# Substitutions in a helical minibinder against an EpsI family protein

The site on this EpsI family protein, from a Gemmatimonadota bacterium, posed a problem of mixed chemistry. Its helices presented leucine, alanine and phenylalanine side chains close to lysines, a glutamate and a glutamine-containing loop. A binder lying across such a surface must cover nonpolar groups without leaving charges and hydrogen-bonding groups buried and unpaired. All structures and outcomes described here were computed predictions, and none was measured at the bench.

Target sequence: MREWHRWLPGGLLAAGCLLNATLLARRATSTPLIAPIASVAVTSLGVPGTDIAISPEEQRVAGMTAFILRGYEPPGRPPYSIFVSYYDEQRQGKSIHSPKNCLPGAGWEPVDSKPVVLETTAGPVTVNRWRLVREGKTAIVYYWYQGRGRVEHDEFRVKFDLLRDAAIHGRTEEALVRIFVQIDGKDVDAADAVARDAALLLVADVNRILPPL

Starting binder sequence: SRERIIRRLKQVQDIFQIIEEDFKNEFKYQEKFGSKEERRLVKKQYKNTIFFFSYIISSLSAIIRAAQ

A model of the two together, with the target as the first chain:
Amino acid sequence: MREWHRWLPGGLLAAGCLLNATLLARRATSTPLIAPIASVAVTSLGVPGTDIAISPEEQRVAGMTAFILRGYEPPGRPPYSIFVSYYDEQRQGKSIHSPKNCLPGAGWEPVDSKPVVLETTAGPVTVNRWRLVREGKTAIVYYWYQGRGRVEHDEFRVKFDLLRDAAIHGRTEEALVRIFVQIDGKDVDAADAVARDAALLLVADVNRILPPL
Amino acid sequence: SRERIIRRLKQVQDIFQIIEEDFKNEFKYQEKFGSKEERRLVKKQYKNTIFFFSYIISSLSAIIRAAQ
């Protein structure tokens, strides 16, 4: 095996990182929202939201810069919640974690997972869709990552985009957006419909408060 | 300044660490909830992926130490 070949990629990466760090040395590492997160989803599907508490300890452990968690009860449709968390900077110990890391720990068992395309006014975007079960309850969860000029669903592409933007722009801000619909039994189509309708409105509303690229 | 450059290098290193953690978490998730084919695919790729990110993280640590 050729020995030079094993260290050369590391050396080139190291030189690139040093040059990049020199060029970005004066830029701020955090990027604040351009409008309050509380202004997102004050209403959803024509109904006002009700704030749902997250304990101060959970907030500290998560390290979120800002968040909302609100419940909505549209007439004749399944109730749902919207969670938007924002990180003005990501680093070790302060980073967005996938719902895949926490919902199973709360007792939810994944049944199926596949992306869904939303036809927004700004064009199509793809988001994650999960179906979970817990003790006779079903949850439909839509979630995605949003920031720095994109909506992204792919867990690994999100992180490689993060690396690129940290390296090129010195920016790591991002939002995690989640819609959670819990139902009894088999009304999955109604849950999907309300989640899709809410998500379509939410993509633009979240984009409004995010700093532009 | 040297301090600002070191801060940026640490920022990039942190992103590589976040990515490495995400691969570890995906492996754990697929071990528990994945199909037989999904588990086989993740297991096949796991060692090389973790080695690659660990190598980059270690290389950046050496550069950061030298710059201090």
């Amino acid at each position: 095996m050729r020995e030079w070949h094993r260290w050369l990629p590391g050396g080139l990466l190291a030189a690139g990182c040093l040059l990049n760090a020199t060029l970005l040395a004066r830029r701020a590492t955090s990027t604040p929202l351009i409008a309050p997160i509380a202004s997102v989803a004050v209403t959803s599907l024509g109904v006002p939201g009700t704030d749902i508490a997250i304990s101060p300890e959970e907030q500290r452990v998560a390290g979120m810069t800002a968040f909302i968690l609100r419940g909505y009860e549209p007439p004749g449709r399944p109730p749902y919640s919207i969670f938007v968390s924002y990180y003005d900077e990501q680093r070790q110990g302060k980073s967005i974690h996938s719902p895949k890391n926490c919902l199973p720990g709360a007792g939810w068992e994944p049944v199926d997972s596949k992306p869904v395309v939303l036809e927004t006014t700004a064009g199509p975007v793809t988001v994650n869709r999960w179906r979970l079960v817990r003790e006779g309850k079903t949850a439909i969860v839509y979630y995605w990552y949003q920031g720095r000029g994109r909506v992204e669903h792919d867990e690994f592409r999100v992180k490689f985009d993060l690396l690129r933007d940290a390296a090129i722009h010195g920016r790591t801000e991002e939002a995690l957006v989640r819609i959670f619909v819990q139902i009894d039994g088999k009304d999955v189509d109604a849950a999907d419909a309300v989640a899709r309708d809410a998500a379509l409105l939410l993509v633009a509303d979240v984009n409004r408060i995010l700093p532009p690229l | 300044s040297r301090e600002r450059i070191i801060r940026r290098l640490k920022q990039v290193q942190d992103i590589f660490q976040i990515i490495e953690e995400d691969f570890k978490n995906e492996f754990k998730y697929q071990e528990k909830f994945g199909s037989k084919e999904e588990r086989r695919l993740v297991k096949k790729q796991y060692k090389n992926t973790i080695f690659f990110f660990s190598y980059i993280i270690s290389s950046l640590s050496a550069i950061i130490r030298a710059a201090q």

The 68-residue minibinder made most of its contacts through its first helix, while its second lay mainly against the target's N-terminal helix. Each design was made from, and compared with, the best one up to that point, termed the current lead. Substitutions were always in the binder.

## Ile15 to Leu

Ile15, in the first helix, rested against target Leu162 and Leu163 and was changed to Leu. Predicted binding was stronger, and this design became the current lead. Leu15 touched the same leucines, while binder Phe23 gained target Lys159 and Phe160, and binder Arg7 and Arg8 gave up some contacts. Moving the side-chain branch away from the backbone may have let the helix settle better on this nonpolar patch.

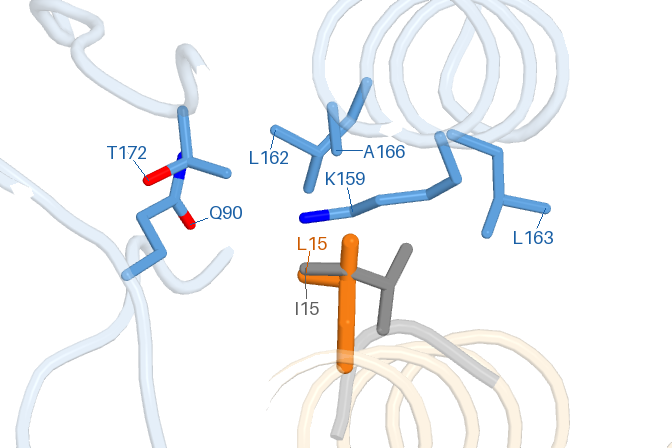
Ile15 to Leu, with the old side chain in gray, the new one in orange and target residues, including Leu162 and Leu163, in blue. Here and below, any dashes link polar atoms that lie close in one sampled model; the description keeps to bonds found in a majority of the models.

## Ile5 to Asp and Asp14 to Phe

Ile5, which touched target Thr22, became Asp, and Asp14, which met target Arg91 and hydrogen-bonded to Gln92, became Phe. The modelled interface deteriorated sharply. Asp5 stayed against Thr22, and Phe14 touched target Arg91, Gln92 and Ser95 without the hydrogen bonds. Their loss was a plausible cause, although the new charge at position 5 could also have contributed.

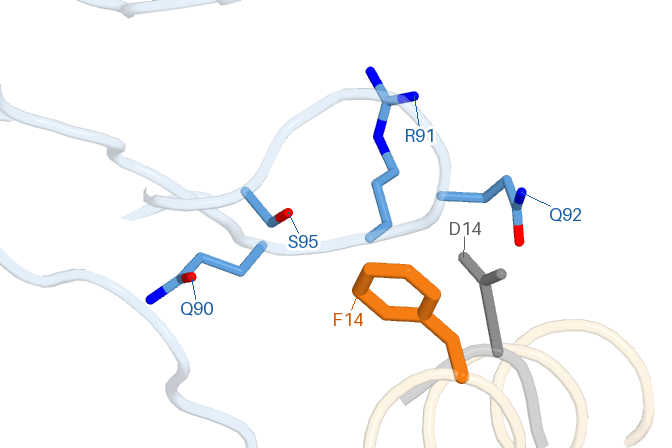
Asp14 to Phe beside target Gln90, Arg91, Gln92 and Ser95.

## Leu9 to Ala and Phe27 to Asp

Ala replaced Leu9, which lay against target Leu18 and Ala21, and Asp replaced Phe27, which touched target Phe156. The pair was predicted to diminish binding greatly. Neither new residue held a consistent contact, and the binder shifted on the target. Removing nonpolar surface at widely separated points probably loosened the helix, but the two effects could not be separated.

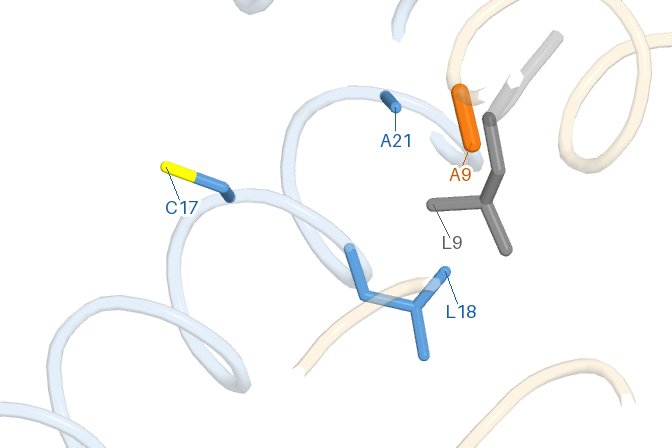
Leu9 to Ala near target Cys17, Leu18 and Ala21.

## Ile56 to Ala

In the second helix, Ile56 contacted target Leu13 and was shortened to Ala. This design came out behind in the prediction. Ala56 still reached Leu13, but a methyl group presumably buried less of that leucine than the larger side chain had.

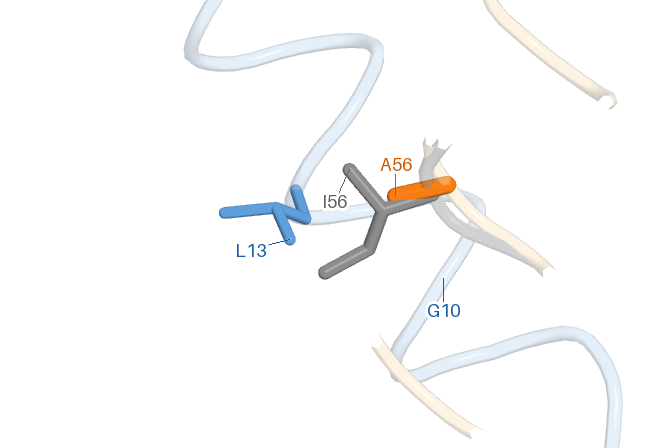
Ile56 to Ala with target Gly10 and Leu13.

## Tyr29 to Arg and Phe33 to Gln

Tyr29, which touched target Lys100 and Pro110 and hydrogen-bonded to Trp130, was changed to Arg. Phe33, lying against target Pro104 and Pro110, was changed to Gln. Predicted binding was far weaker, and the binder could no longer be placed reliably. Aromatic faces pair well with proline rings, so their joint loss may have released this end of the helix. Arg29 might also have been repelled by Lys100.

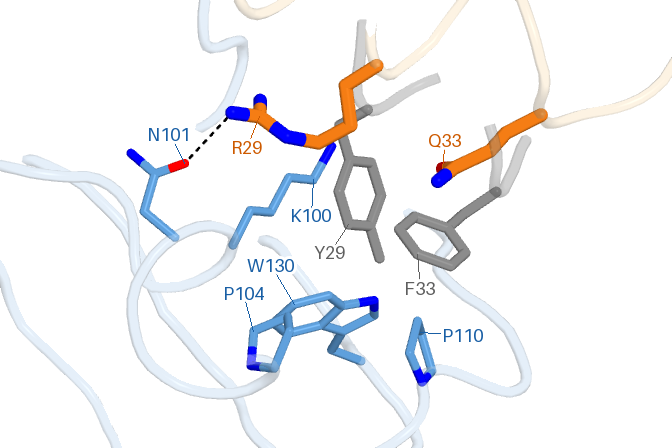
Tyr29 to Arg and Phe33 to Gln, with target Lys100, Pro104, Pro110 and Trp130.

## Ile5 to Val

Ile5, in contact with target Thr22, was trimmed to Val. Predicted binding was essentially unchanged, and the current lead was retained. Val5 kept the contact, suggesting that a smaller branched, nonpolar residue sufficed at this edge of the interface.

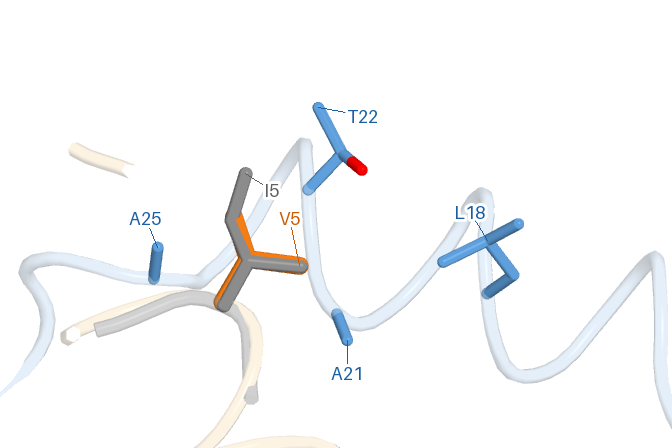
Ile5 to Val near target Leu18, Ala21, Thr22 and Ala25.

## Arg4 to Leu and Glu26 to Arg

Arg4, which touched target Ala25 near the like charge of target Arg26, became Leu. Binder Glu26, which formed a salt bridge with target Lys100 and touched Glu155 and Phe156, became Arg. Together they were predicted to destabilize the complex severely. The binder moved, with Leu4 meeting target Ala21 and the new arginine lying near Lys100. Turning an attraction into a repulsion was the likeliest cost, though neither substitution was tested alone.

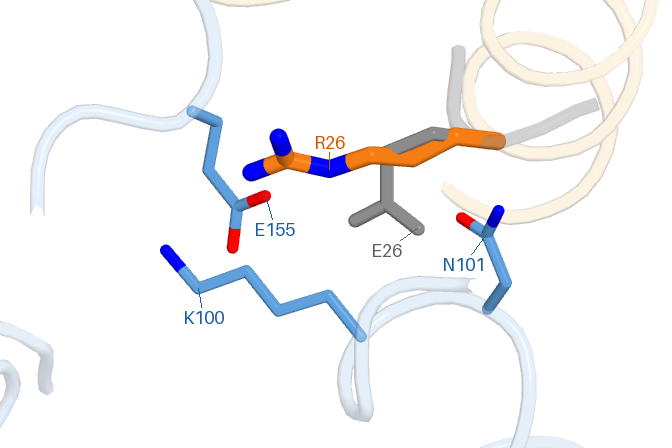
Glu26 to Arg near target Lys100, Asn101 and Glu155, with the old binder superimposed on the new pose.

## Phe27 to Tyr

Phe27, which leaned on target Phe156, was changed to Tyr. The modelled interface deteriorated. Tyr27 had no persistent partner on the target, and binder Asp14 lost its hydrogen bond to the backbone of target Gln92. The added hydroxyl may have favored a ring position nearer solvent.

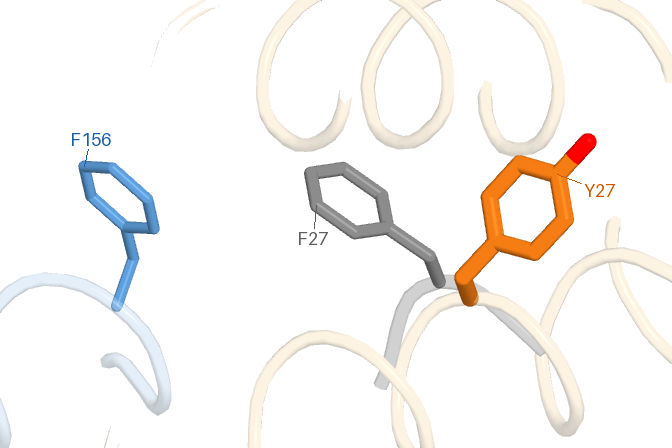
Phe27 to Tyr with target Phe156.

## Phe23 to Ile and Phe27 to Ile

Phe23 lay against target Phe156, Lys159 and Phe160, and Phe27 shared Phe156. With both changed to Ile, predicted binding was weaker. Ile23 retained only Phe156, and Ile27 made no lasting contact. The shorter, branched side chains probably lacked the reach of the rings, although the share of each was unresolved.

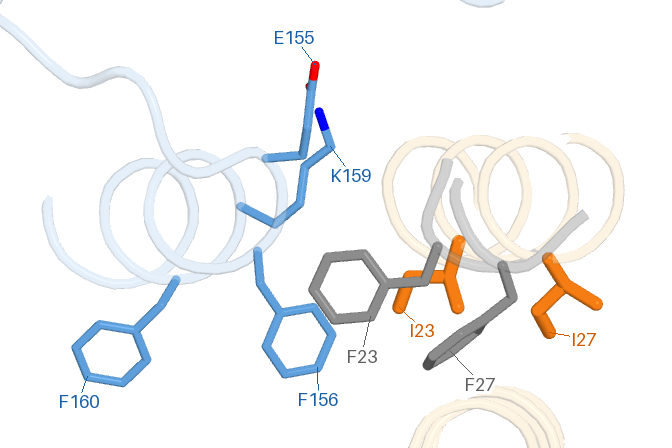
Phe23 to Ile and Phe27 to Ile, with target Glu155, Phe156, Lys159 and Phe160.

## Phe23 to Leu

Phe23 alone, spanning target Phe156, Lys159 and Phe160, was replaced by Leu. The substitution was predicted to diminish binding. Leu23 touched only Phe156, and binder Phe27 lost its own contact with that residue. Hydrophobicity alone therefore seemed insufficient where a broad, flat ring had bridged several side chains.

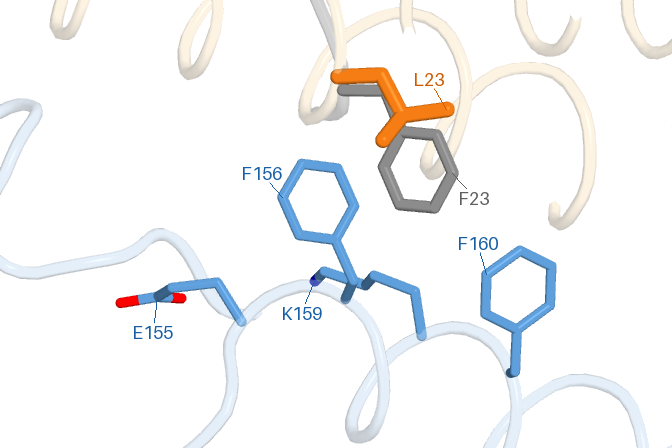
Phe23 to Leu near target Phe156, Lys159 and Phe160.

## Tyr29 to Met

Met was substituted for Tyr29, which sat among target Lys100, Pro110 and Trp130. The prediction placed this design behind the current lead. Met29 kept Lys100 and Trp130 but lost Pro110 and the hydrogen bond to Trp130, and binder Phe33 parted from target Pro104. A flexible thioether apparently could not replace a rigid ring with a polar tip.

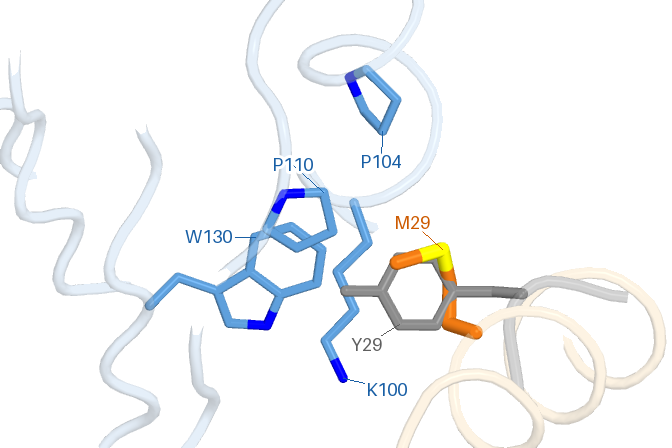
Tyr29 to Met among target Lys100, Pro104, Pro110 and Trp130.

## Leu15 to Ala and Phe23 to Leu

Leu15, against target Leu162 and Leu163, became Ala, while Phe23, against target Phe156, Lys159 and Phe160, became Leu. Predicted binding was much weaker, and no dependable arrangement of the complex emerged. Because Phe23 to Leu alone had cost less, the further loss pointed to Ala15, which was probably too small to cover the target leucines.

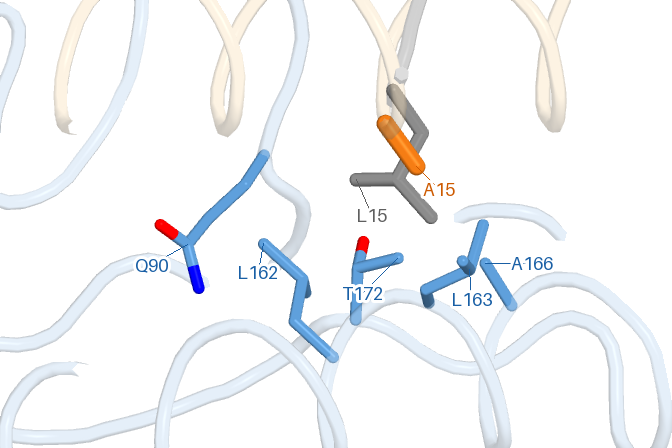
Leu15 to Ala with target Leu162, Leu163, Ala166 and Thr172.

## Tyr55 to Ser

Tyr55, in the second helix, lay over target Gly10 and was changed to Ser. The design came out about level in the prediction and was not carried forward. Ser55 touched target Trp7 instead, and binder Leu60 gained target Ala14. The large ring thus appeared dispensable here.

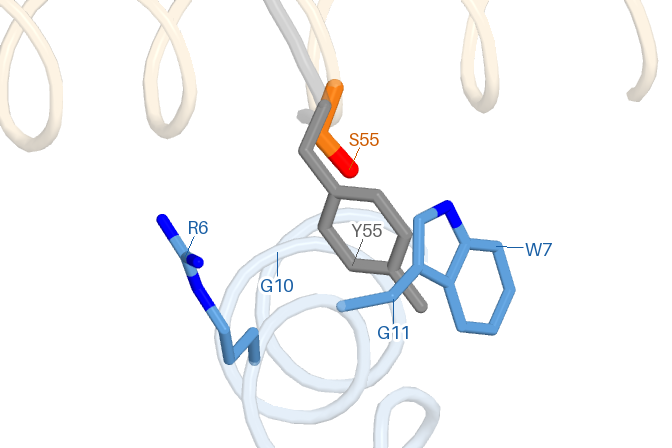
Tyr55 to Ser near target Arg6, Trp7, Gly10 and Gly11.

## Phe23 to Tyr

Tyr took the place of Phe23, whose ring met target Phe156, Lys159 and Phe160. This was predicted to destabilize the complex. Like Ile and Leu before it, Tyr23 kept only Phe156. The position seemed to need both the shape and the nonpolar edge of phenylalanine, with a hydroxyl perhaps hard to accommodate.

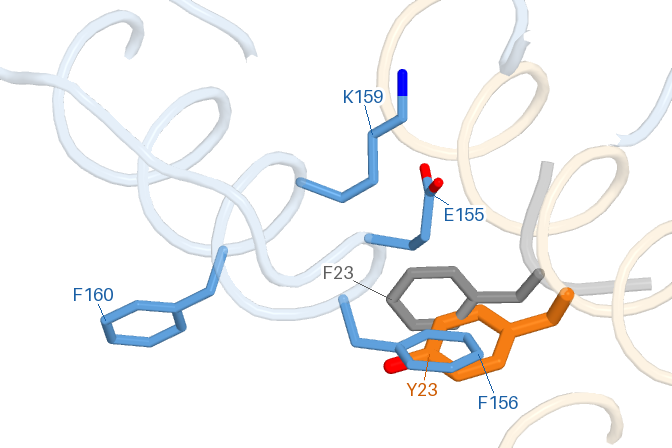
Phe23 to Tyr beside target Glu155, Phe156, Lys159 and Phe160.

## Leu15 to Phe and Tyr55 to Phe

Leu15, touching target Leu162 and Leu163, and Tyr55, touching target Gly10, both became Phe. The design came out far behind in the prediction. Phe15 kept the leucines and added target Ala166 and Thr172, Phe55 only grazed Gly10, and binder Tyr29 lost its hydrogen bond to target Trp130. Since position 55 had tolerated Ser, excess bulk at position 15 was the more likely cause, though it was not isolated.

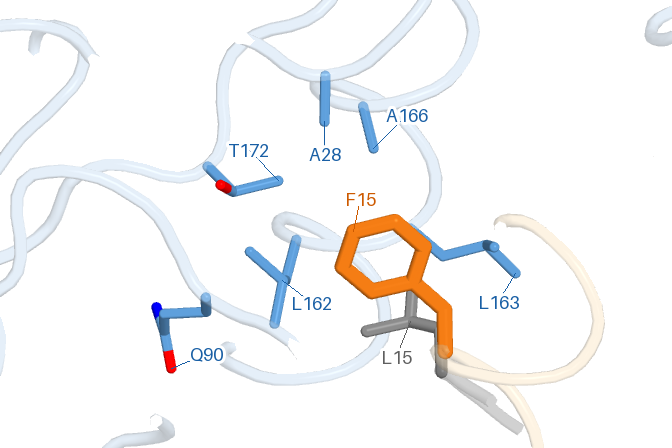
Leu15 to Phe among target Leu162, Leu163, Ala166 and Thr172.

## Leu15 to His and Phe23 to Ser

His replaced Leu15 at target Leu162 and Leu163, and Ser replaced Phe23 at target Phe156, Lys159 and Phe160. The modelled interface deteriorated greatly. His15 left the leucines for target Ala166 and Thr172, Ser23 scarcely reached Lys159, and the salt bridge from binder Asp22 to Lys159 disappeared. Together, the polar residues probably left this nonpolar surface poorly covered.

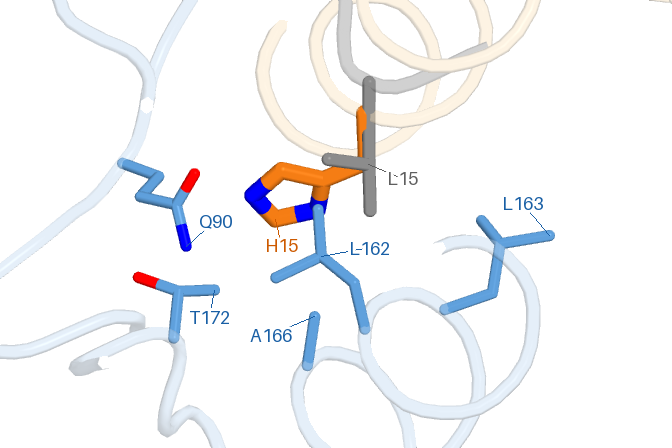
Leu15 to His with target Gln90, Leu162, Leu163, Ala166 and Thr172.

## Glu26 to Tyr

Glu26, which paired with target Lys100 while lying against Glu155 and Phe156, was changed to Tyr. Predicted binding was weaker. Tyr26 kept Glu155 and Phe156 but not Lys100, and binder Phe23 lost target Phe160. As the arginine variant had also suggested, the salt bridge probably outweighed any repulsion between the two glutamates.

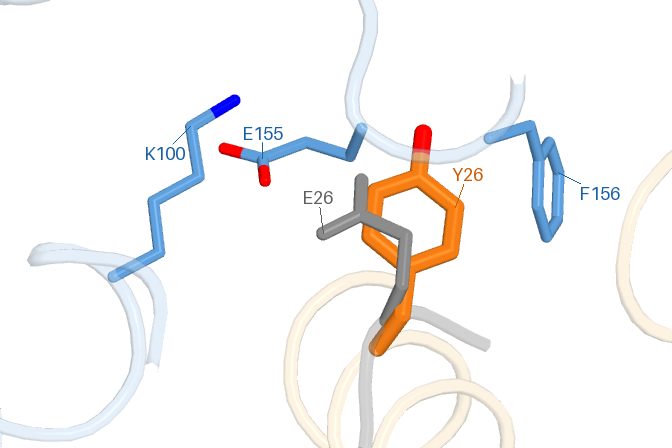
Glu26 to Tyr near target Lys100, Glu155 and Phe156.

## Ile19 to Val and Phe33 to Tyr

Ile19, which touched target Lys159, Leu162 and Leu163, became Val, and Phe33, against target Pro104 and Pro110, became Tyr. The pair was predicted to boost binding, and the design became the current lead. Val19 kept Lys159 and Leu163 but no longer reached Leu162, and Tyr33 kept both prolines. These contacts did not explain the gain, and neither substitution could be credited alone.

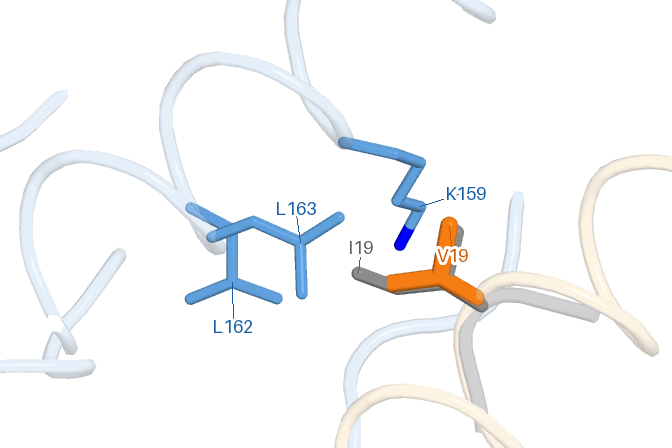
Ile19 to Val beside target Lys159, Leu162 and Leu163.

## Ile15 to Leu, Ile19 to Val and Phe33 to Tyr combined

The best design overall carried these three substitutions. Its predicted binding was far stronger than that of the starting binder, and its interface was modelled with confidence.

Final binder sequence: SRERIIRRLKQVQDLFQIVEEDFKNEFKYQEKYGSKEERRLVKKQYKNTIFFFSYIISSLSAIIRAAQ

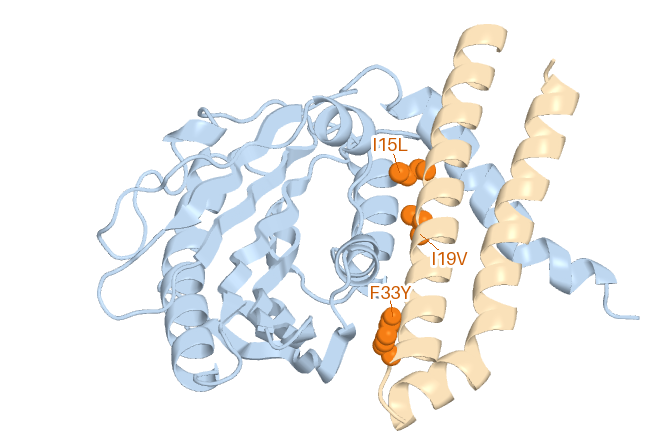
The whole final complex, with the target in pale blue, the binder in pale orange and side chains that differ from the start as orange spheres.

The predictions favored a closely fitted nonpolar face on the binder's first helix. Leu15 and Val19 covered the patch around target Leu163, while Phe23 and Phe27 met target Phe156. Phe did better than Tyr at both of those aromatic positions, and better than Leu at position 23. Further along, Tyr29 supplied a ring and a hydrogen bond at target Trp130, and an aromatic residue at position 33 covered the target prolines. In the second helix, Ile56 was preferred to Ala against target Leu13.

The favored designs also kept polar partners in place: binder Glu26 with target Lys100, binder Asp22 with target Lys159, and binder Asp14 with target Gln92. Only the first of these was tested by a single substitution. Val at position 5 and Ser at position 55 were tolerated. The predictions disfavored removing the negative charge at position 26 or the ring at position 29. On the less direct evidence of paired substitutions, they also argued against shrinking Leu9 and against a very small, polar or bulky aromatic side chain at position 15.